# Antibody Fv design against an Sm domain-containing protein

The target is an Sm domain-containing protein from Trichonephila clavata.

Target sequence: MSATVDNVPIVNPRPFLRSLVGKWVIMKLKWGLTLKGRLVISDQYVNIQLDLVEIYDGETLLSHTHTILIRCNSMVYIHELHDEECEKIVSNWQSRGEFHEIQQQG

Starting Fv, with heavy (HC) and light (LC) chains each numbered sequentially: VH: QVQLEQSGAEVKKPGSSVKVSCKASGPHFKAYEFSWVRQAPGQGLEWMGRIDADDGETNYAQKFQGRVTFTADKSTATSYMELRSLKSEDTAVYYCARALPFIINGPMDVWGLGTTVTVSS VL: DIVMTQSPLSLPVIPGEPASISCRSSQSLQNNFGNNFLDWYLQKPGQSPQLLIYLASNRASGVPDRFSGSGSGTDFTLTISRVEAEDVGVYYCLQNYDEDSYTFGGGTKLEIK

This is the structural model for those sequences.
């Protein structure tokens, strides 16, 4: 199965991105990779910060990391993860013993 | 297991050039941004520059400007570093390292084993 | 270029004891988000460097939790809460704030006493 950018509608990302802060998101990159993580910060022009990030090629998890800063021009689309996927990514990070950092921040 | 494979050791005369290769391999996604870092015997690490393998854009450290050329083949995830007009002080181990291109100034999270270049008359 | 100054140059430690390494930069490494572009690398004897910490405080995958990074702006610290024999080697900080000119600190050699 291949994903294509033709399936993604063009939307105004600024107000939509602000609505996603604090939520678990999925982001498609122009190289075809997919990131799943928690949106921490978006500046209005340039950069996006994700936390507790999983990096995918299709369905295959390639790597995971706590924090990355993403060049905005690398993003094809972003949207909120479905509830079932949120539960899965939270479970993945809990099994790694590293999810406590989010739950401990006020 | 090593995921950046560098070419073998080189012995060079002063005034000549050396070209070192670095191929990313393995089950992980390809490295698209390579840094080159060298280490003279008994010395610390020295960043030489980086290349974006996707578009070929380079940043060279000022010390090497005019003497070094990086190239990259994005289809094979291979970077090349050519250092010209070699001097004895260019004797060092030369490392390639990979960063992920979508991460702003991302860390060098994968390193090659190094290529020893010896410059002697 | 941004100058990175590490101290101490040599750090003999007793296994099981804590260790701290300082790194100072000649200008702020902090971006508009408050992120600090400071990495820590370890080079064990006879090996390539390996990433320990990025963005000042984030552990790289597989790095034991006894390693932690702290600091902001121009003053950064790597802390090992309990040194083990396998931790010997040379520790380098790196600034990657200036994308035209990354610079390493001079290194700190950690040795078992």
């Amino acid at each position: 199965m291949s994903a294509t950018v033709d399936n993604v509608p063009i939307v105004n990302p600024r107000p939509f991105l602000r609505s996603l802060v604090g939520k678990w998101v999925i982001m498609k990159l122009k190289w075809g990779l997919t990131l799943k993580g928690r949106l921490v910060i978006s500046d209005q022009y340039v950069n996006i910060q994700l936390d507790l990030v999983e990096i995918y090629d299709g369905e295959t998890l390639l790597s995971h990391t706590h924090t990355i800063l993403i060049r905005c021009n690398s993003m094809v689309y972003i949207h909120e993860l479905h509830d079932e996927e949120c539960e899965k990514i939270v479970s993945n990070w809990q099994s790694r013993g590293e999810f406590h950092e989010i739950q401990q921040q006020g | 297991q090593v995921q950046l494979e560098q070419s073998g050791a080189e012995v060079k005369k002063p005034g000549s050039s050396v070209k070192v290769s670095c191929k990313a391999s393995g089950p992980h996604f390809k490295a698209y941004e390579f840094s080159w870092v060298r280490q003279a015997p008994g010395q610390g690490l020295e960043w030489m520059g980086r290349i974006d393998a996707d578009d070929g854009e380079t940043n060279y450290a000022q010390k090497f400007q005019g003497r070094v050329t990086f190239t990259a083949d994005k289809s094979t995830a291979t970077s090349y570093m050519e250092l010209r007009s070699l001097k004895s002080e260019d004797t060092a181990v030369y490392y390639c390292a990979r960063a992920l291109p979508f991460i702003i100034n991302g860390p060098m999270d994968v390193w090659g084993l190094g290529t020893t270049v010896t410059v002697s008359s | 270029d941004i100058v990175m100054t590490q101290s101490p140059l040599s750090l003999p430690v007793i296994p099981g004891e804590p260790a701290s390494i300082s790194c100072r930069s000649s200008q702020s490494l902090q971006n508009n988000f408050g992120n600090n572009f400071l990495d820590w690398y370890l080079q064990k004897p006879g090996q390539s460097p390996q990433l320990l910490i990025y963005l000042a405080s984030n552990r790289a995958s597989g790095v034991p939790d006894r390693f932690s990074g702290s600091g902001s702006g121009t003053d950064f610290t790597l802390t090992i809460s309990r040194v083990e024999a396998e931790d010997v080697g040379v520790y380098y900080c790196l600034q990657n704030y200036d994308e035209d000119s990354y610079t390493f600190g001079g290194g700190t050699k950690l040795e078992i006493k």

Every structure here is predicted, and every binding outcome is inferred from those models rather than measured.

## 1. HC Asp54 to Glu, LC Asn35 to Val

In the starting design, HC Asp54 in CDR-H2 grazes target Trp31, and LC Asn35 in CDR-L1 rests against target Leu69. Changing them to Glu and Val is predicted to impair binding severely. No reliable complex emerges, so contacts cannot show which mutation is responsible. The start remains the working design.

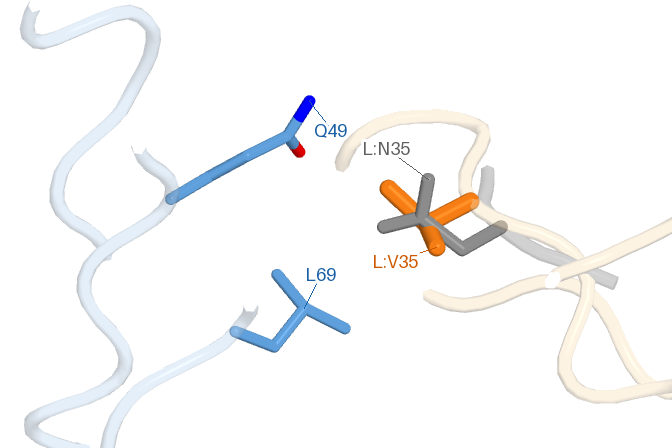
LC Asn35 to Val near target Gln49 and Leu69, with the old side chain gray, the new one orange and target residues blue. The close-ups each come from a single predicted structure, whose polar contacts are dashed; the text counts only contacts that most of the models share.

## 2. HC Leu100 to Ile, LC Asn31 to Pro

HC Leu100 in CDR-H3 and LC Asn31 in CDR-L1 only brush target Ile55 and Leu69, respectively. With Ile and Pro in their places, predicted affinity is far lower, and both are dropped. The Fv cannot be placed with confidence. Branching near the backbone or a rigid proline ring may distort these loops.

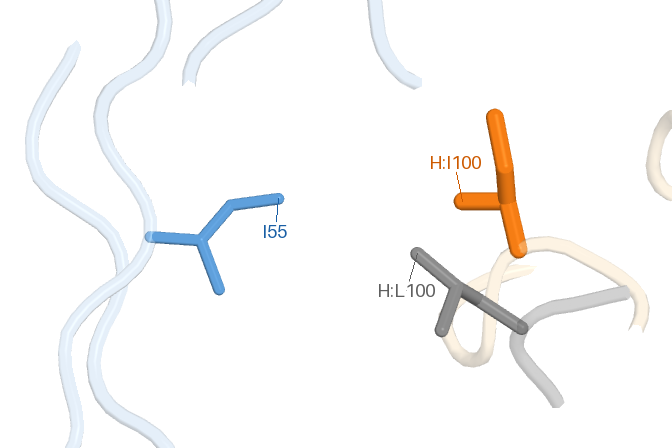
HC Leu100 to Ile beside target Ile55.

## 3. LC Phe33 to Tyr, LC Phe37 to Leu

Both mutations lie in CDR-L1, where LC Phe33 covers target Ile41 and Asp43, and LC Phe37 meets target Leu69. The pair is disfavored by the calculation and set aside. LC Tyr33 hydrogen-bonds to target Asp43 and Asn47, but LC Leu37 makes no lasting contact. Losing nonpolar cover on target Leu69 may outweigh the new bonds.

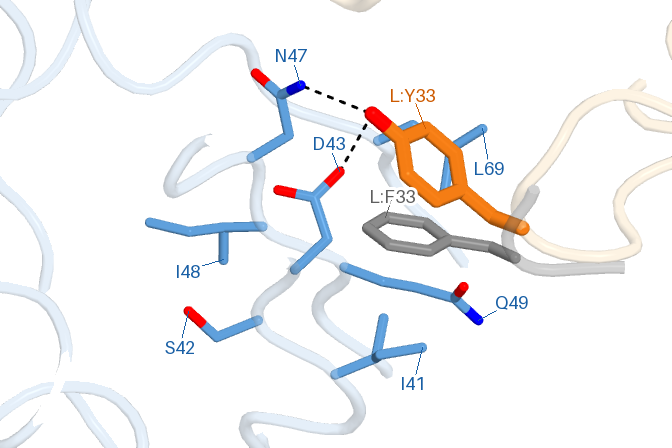
LC Phe33 to Tyr among target Ile41, Asp43 and Asn47.

## 4. HC Pro101 to Ser

HC Pro101 in CDR-H3 lies against target Trp31, and its backbone hydrogen-bonds to target Arg71. Serine is predicted to improve binding and enters the working design.

HC Ser101 only skims target Trp31. Elsewhere, HC His28 gains contact with target Asp57, while HC Phe102 leaves target Ile55. The local contacts do not explain the gain, though removing proline's constraint may let the loop settle better.

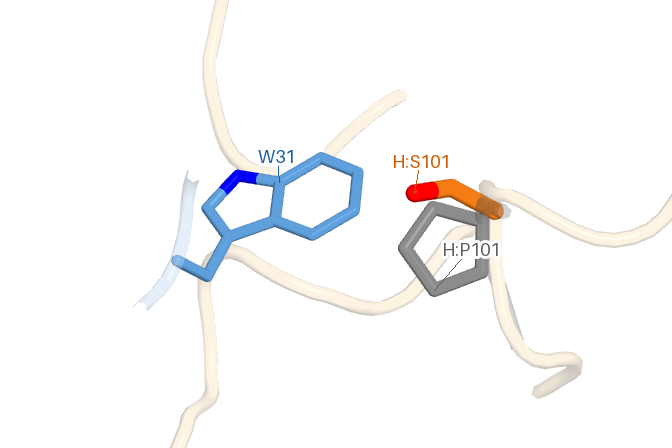
HC Pro101 to Ser beside target Trp31.

## 5. HC Phe102 to Met, LC Phe37 to Asn

HC Phe102 in CDR-H3 nestles among target Leu29, Trp31 and Leu35 and pairs backbones with target Arg71. LC Phe37 contacts target Leu69. Substituting Met and Asn is predicted to diminish binding, so the working design stands.

HC Met102 keeps the same partners, whereas LC Asn37 has no stable one. Target Leu69 also loses LC Asn35 but gains LC Phe33. The missing ring at LC position 37 is a plausible cause, although methionine may contribute.

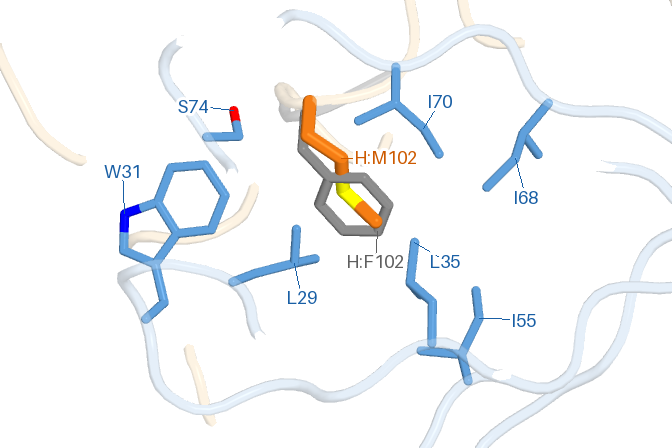
HC Phe102 to Met among target Leu29, Trp31 and Leu35.

## 6. HC Ile104 to Ser, LC Asn35 to Leu

HC Ile104 in CDR-H3 touches target Asn47, Leu69, Ile70 and Arg71, with a main-chain hydrogen bond to Leu69. LC Asn35 hydrogen-bonds to target Gln49 and also meets Leu69. Predicted affinity is higher with Ser and Leu, and both are carried forward.

HC Ser104 retains the main-chain bond and adds a hydrogen bond to target Asn47. LC Leu35 lies against target Gln49 and Leu69, and LC Phe33 extends to target Ser42 and Leu69. A hydroxyl plausibly suits the target's amide, and leucine its nonpolar side chain, but the two contributions cannot be separated.

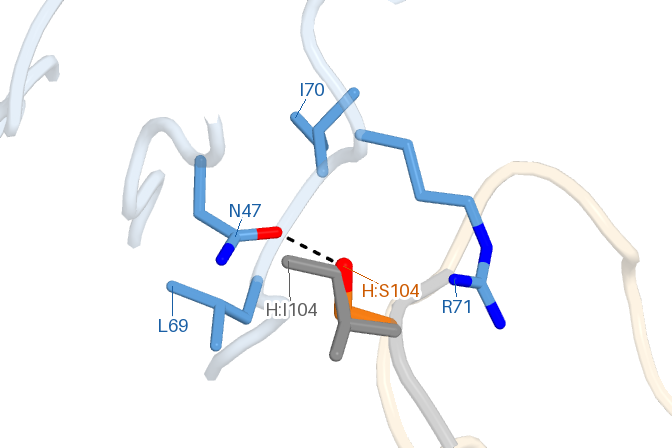
HC Ile104 to Ser with target Asn47, Leu69, Ile70 and Arg71.

## 7. HC Asp54 to Ser, LC Phe37 to Trp

In the working design, HC Asp54 touches and hydrogen-bonds to target Trp31, while LC Phe37 sits on target Leu69. The Ser and Trp variant is strongly disfavored by the calculation and discarded.

HC Ser54 scarcely reaches target Trp31. LC Trp37 holds target Leu69, but LC Phe33 loses target Ser42 and Gln49, and the salt bridge from LC Glu99 to target Arg71 disappears. The lost hydrogen bond, displacement by the bulkier indole, or both could be responsible.

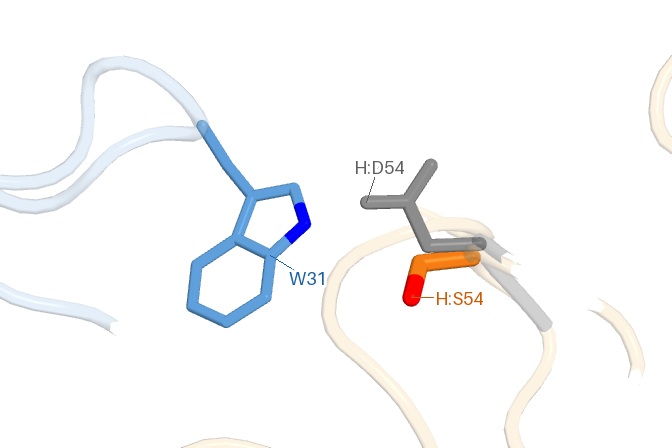
HC Asp54 to Ser beside target Trp31.

## 8. HC Asn105 to Asp

HC Asn105 in CDR-H3 makes only glancing contact with target Leu69 and Arg71. Aspartate is predicted to impair binding and is not kept.

Despite its charge, HC Asp105 merely brushes target Arg71, which loses its salt bridge to LC Glu99. LC Phe33 leaves target Ser42, and LC Phe37 leaves target Leu69. The added charge may unsettle these light-chain contacts.

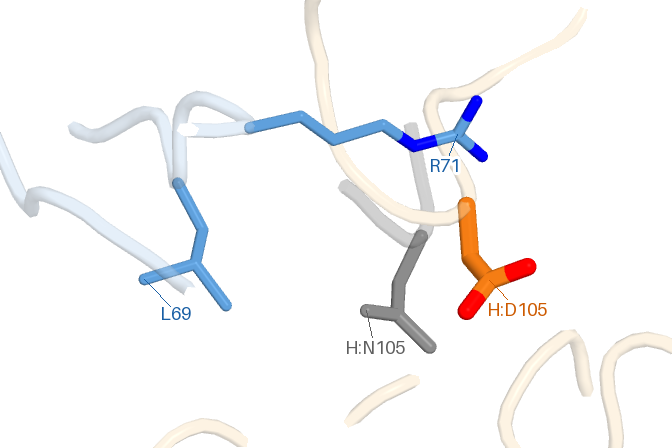
HC Asn105 to Asp near target Leu69 and Arg71.

## 9. HC Asn105 to Tyr

The same asparagine, at the fringe of target Leu69 and Arg71, becomes a large aromatic. Predicted affinity is lower, so asparagine stays.

HC Tyr105 only grazes target Leu69. A like-charge approach between HC Arg50 and target Arg71 disappears, but so does LC Phe33's contact with target Ser42. Both replacements lose that contact, suggesting that asparagine supports the interface indirectly.

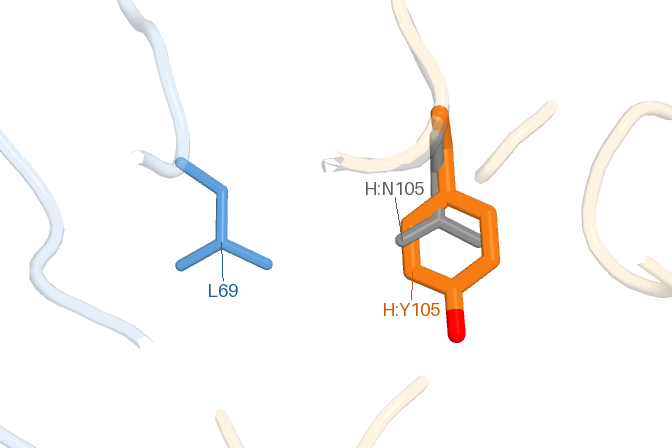
HC Asn105 to Tyr beside target Leu69.

## 10. HC Phe102 to His

HC Phe102 here engages target Leu29, Trp31, Leu35 and Ile55, alongside its backbone bond to Arg71. Histidine is predicted to diminish binding sharply and is rejected. The model finds no dependable binding arrangement, probably because a smaller, polar ring suits this hydrophobic patch poorly.

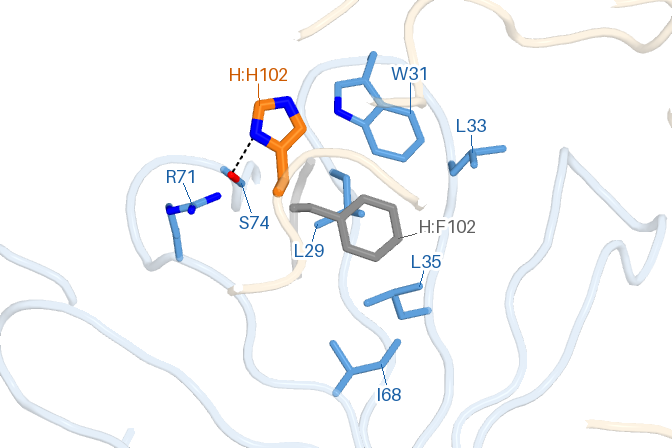
HC Phe102 to His with target Leu29, Trp31, Leu35 and Arg71.

## 11. HC Phe102 to Tyr, LC Tyr54 to Thr

HC Phe102, in that same patch, gains a hydroxyl. Framework residue LC Tyr54, which hydrogen-bonds to target Thr65 and the backbone of His66, shrinks to threonine. Together they are predicted to boost binding, and both join the working design.

HC Tyr102 contacts target Leu29, Trp31 and Leu33 and preserves the backbone bond to Arg71. LC Thr54 has no persistent target contact, but LC Asn58 now bonds to target Thr65. Tyrosine likely preserves the aromatic fit while the light chain replaces a lost bond, though neither mutation can be credited alone.

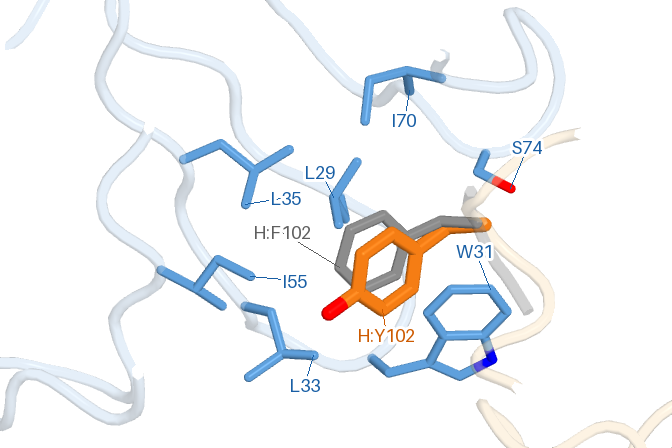
HC Phe102 to Tyr among target Leu29, Trp31 and Leu33.

## 12. HC Tyr102 to Lys

Lysine replaces the ring that lies against target Leu29, Trp31 and Leu33. Predicted affinity is far lower, and tyrosine is retained. No trustworthy complex is obtained, as might be expected when a charge is placed among nonpolar side chains.

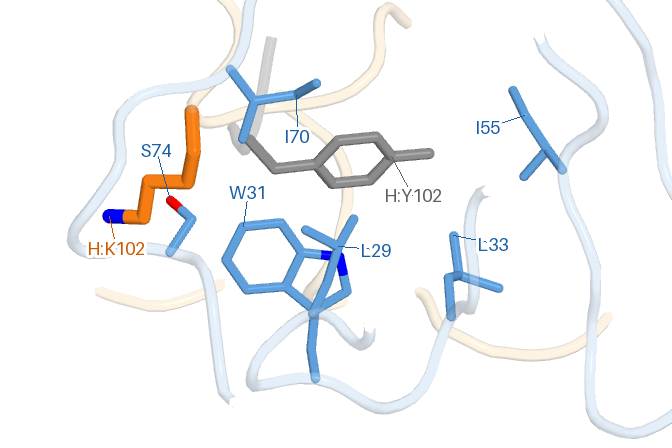
HC Tyr102 to Lys with target Leu29, Trp31 and Leu33.

## 13. HC Tyr102 to Lys, HC Ile103 to Lys

This variant repeats that mutation and adds a second lysine in place of HC Ile103, which leans on target Ile68. It is heavily disfavored by the calculation and dropped. Again the Fv finds no reliable placement. Since HC Lys102 alone has that effect, little can be inferred about its neighbor.

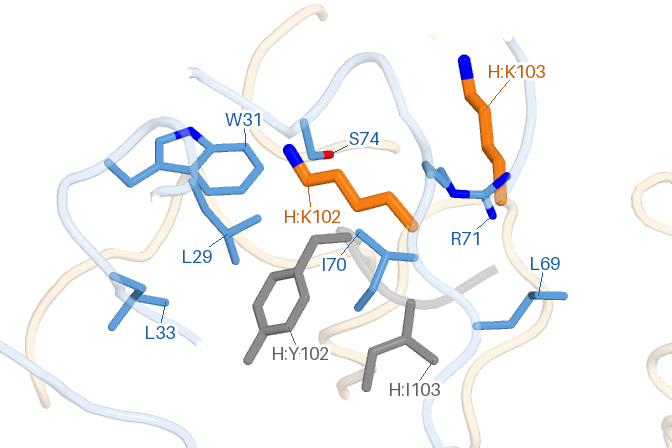
HC Tyr102 to Lys and HC Ile103 to Lys, laid onto the working design's pose, near target Leu29, Trp31, Leu69 and Arg71.

## 14. HC Ser104 to Gly, LC Phe33 to Trp

HC Ser104 hydrogen-bonds to target Asn47 and touches Leu69 and Arg71. LC Phe33 spans target Ile41, Ser42, Asp43, Asn47, Gln49 and Leu69. Introducing Gly and Trp is predicted to impair binding, and neither is adopted.

LC Trp33 keeps those partners and adds target Ile48, while HC Gly104 retains only the backbone bond to target Leu69. Losing serine's side chain, or loosening the loop, may cost more than the larger ring offers.

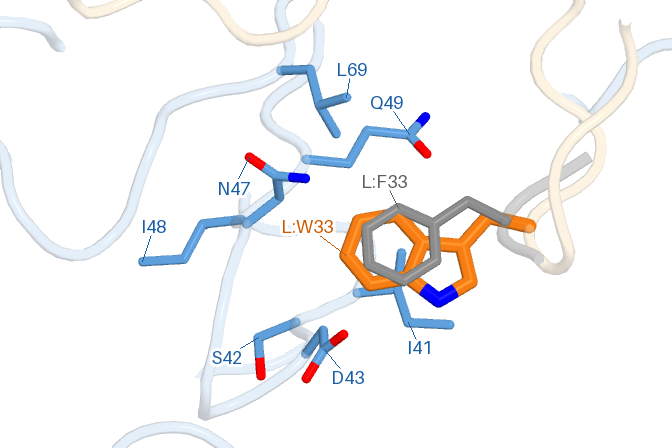
LC Phe33 to Trp among target Ile41, Asp43, Ile48 and Leu69.

## 15. HC His28 to Asn, HC Ser104 to Ile

HC His28 in CDR-H1 touches target Leu33 and Asp57 and hydrogen-bonds to Asp57 and the Trp31 backbone. It becomes asparagine, while HC Ser104, the partner of target Asn47, reverts to isoleucine. Predicted affinity is much lower, leaving the working design unchanged.

HC Asn28 keeps only target Leu33. HC Ile104 regains its earlier contacts but lacks the bond to target Asn47. HC Tyr102 gains target Leu35, yet LC Phe33 loses target Ser42 and Asn47, and LC Phe37 loses target Leu69. Hydrogen bonds lost at either mutated site could explain the decline.

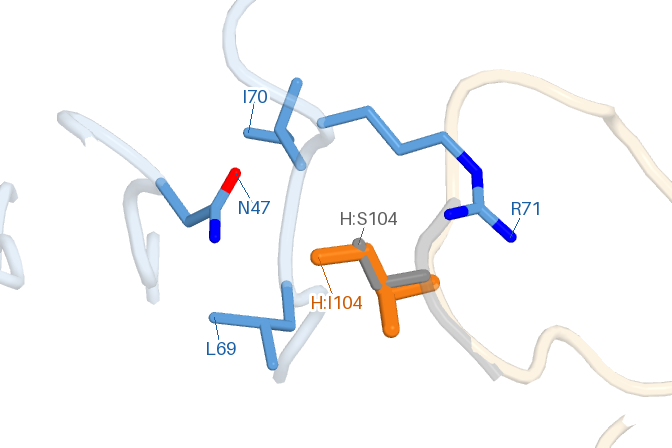
HC Ser104 to Ile with target Asn47, Leu69, Ile70 and Arg71.

## The final design and what the predictions favor

The best design is variant 11, carrying HC Ser101, HC Tyr102, HC Ser104, LC Leu35 and LC Thr54. Its interface is modelled with confidence, and its predicted affinity is far higher than at the start.

Final sequence: VH: QVQLEQSGAEVKKPGSSVKVSCKASGPHFKAYEFSWVRQAPGQGLEWMGRIDADDGETNYAQKFQGRVTFTADKSTATSYMELRSLKSEDTAVYYCARALSYISNGPMDVWGLGTTVTVSS VL: DIVMTQSPLSLPVIPGEPASISCRSSQSLQNNFGLNFLDWYLQKPGQSPQLLITLASNRASGVPDRFSGSGSGTDFTLTISRVEAEDVGVYYCLQNYDEDSYTFGGGTKLEIK

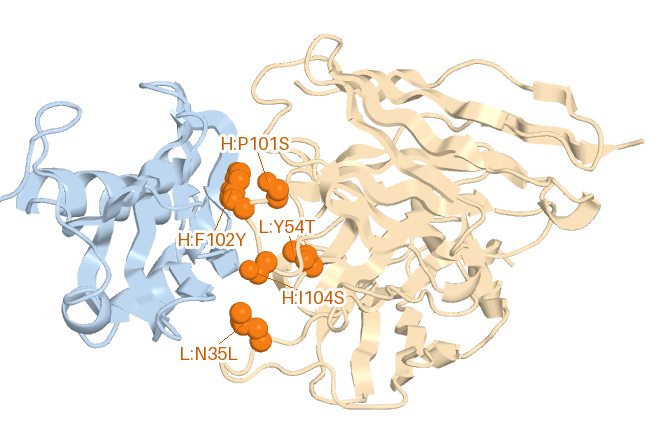
The final complex, with the target pale blue, the binder pale orange and side chains that differ from the start as orange spheres.

The predictions favor a CDR-H3 that pairs its backbone with the target strand at Leu69 and Arg71. HC position 102 wants Phe or Tyr against target Leu29 and Trp31, with HC Ile103 beside it on target Ile68. At HC position 104, a small hydroxyl reaching target Asn47 appears preferable, although it is only tested alongside other mutations.

On the light chain, the favored arrangement surrounds target Leu69 with nonpolar LC Phe33, Leu35 and Phe37. Polar links that appear worth preserving join HC His28 to target Asp57, HC Asp54 to target Trp31, and LC Glu99 to target Arg71.

Single mutations argue against Pro at HC position 101, His or Lys at 102, and Asp or Tyr at 105. Every variant replacing LC Phe37 is also disfavored, though each carries a second mutation. Extra contacts from a larger side chain are no assurance of higher predicted affinity when existing hydrogen bonds or nonpolar packing are lost.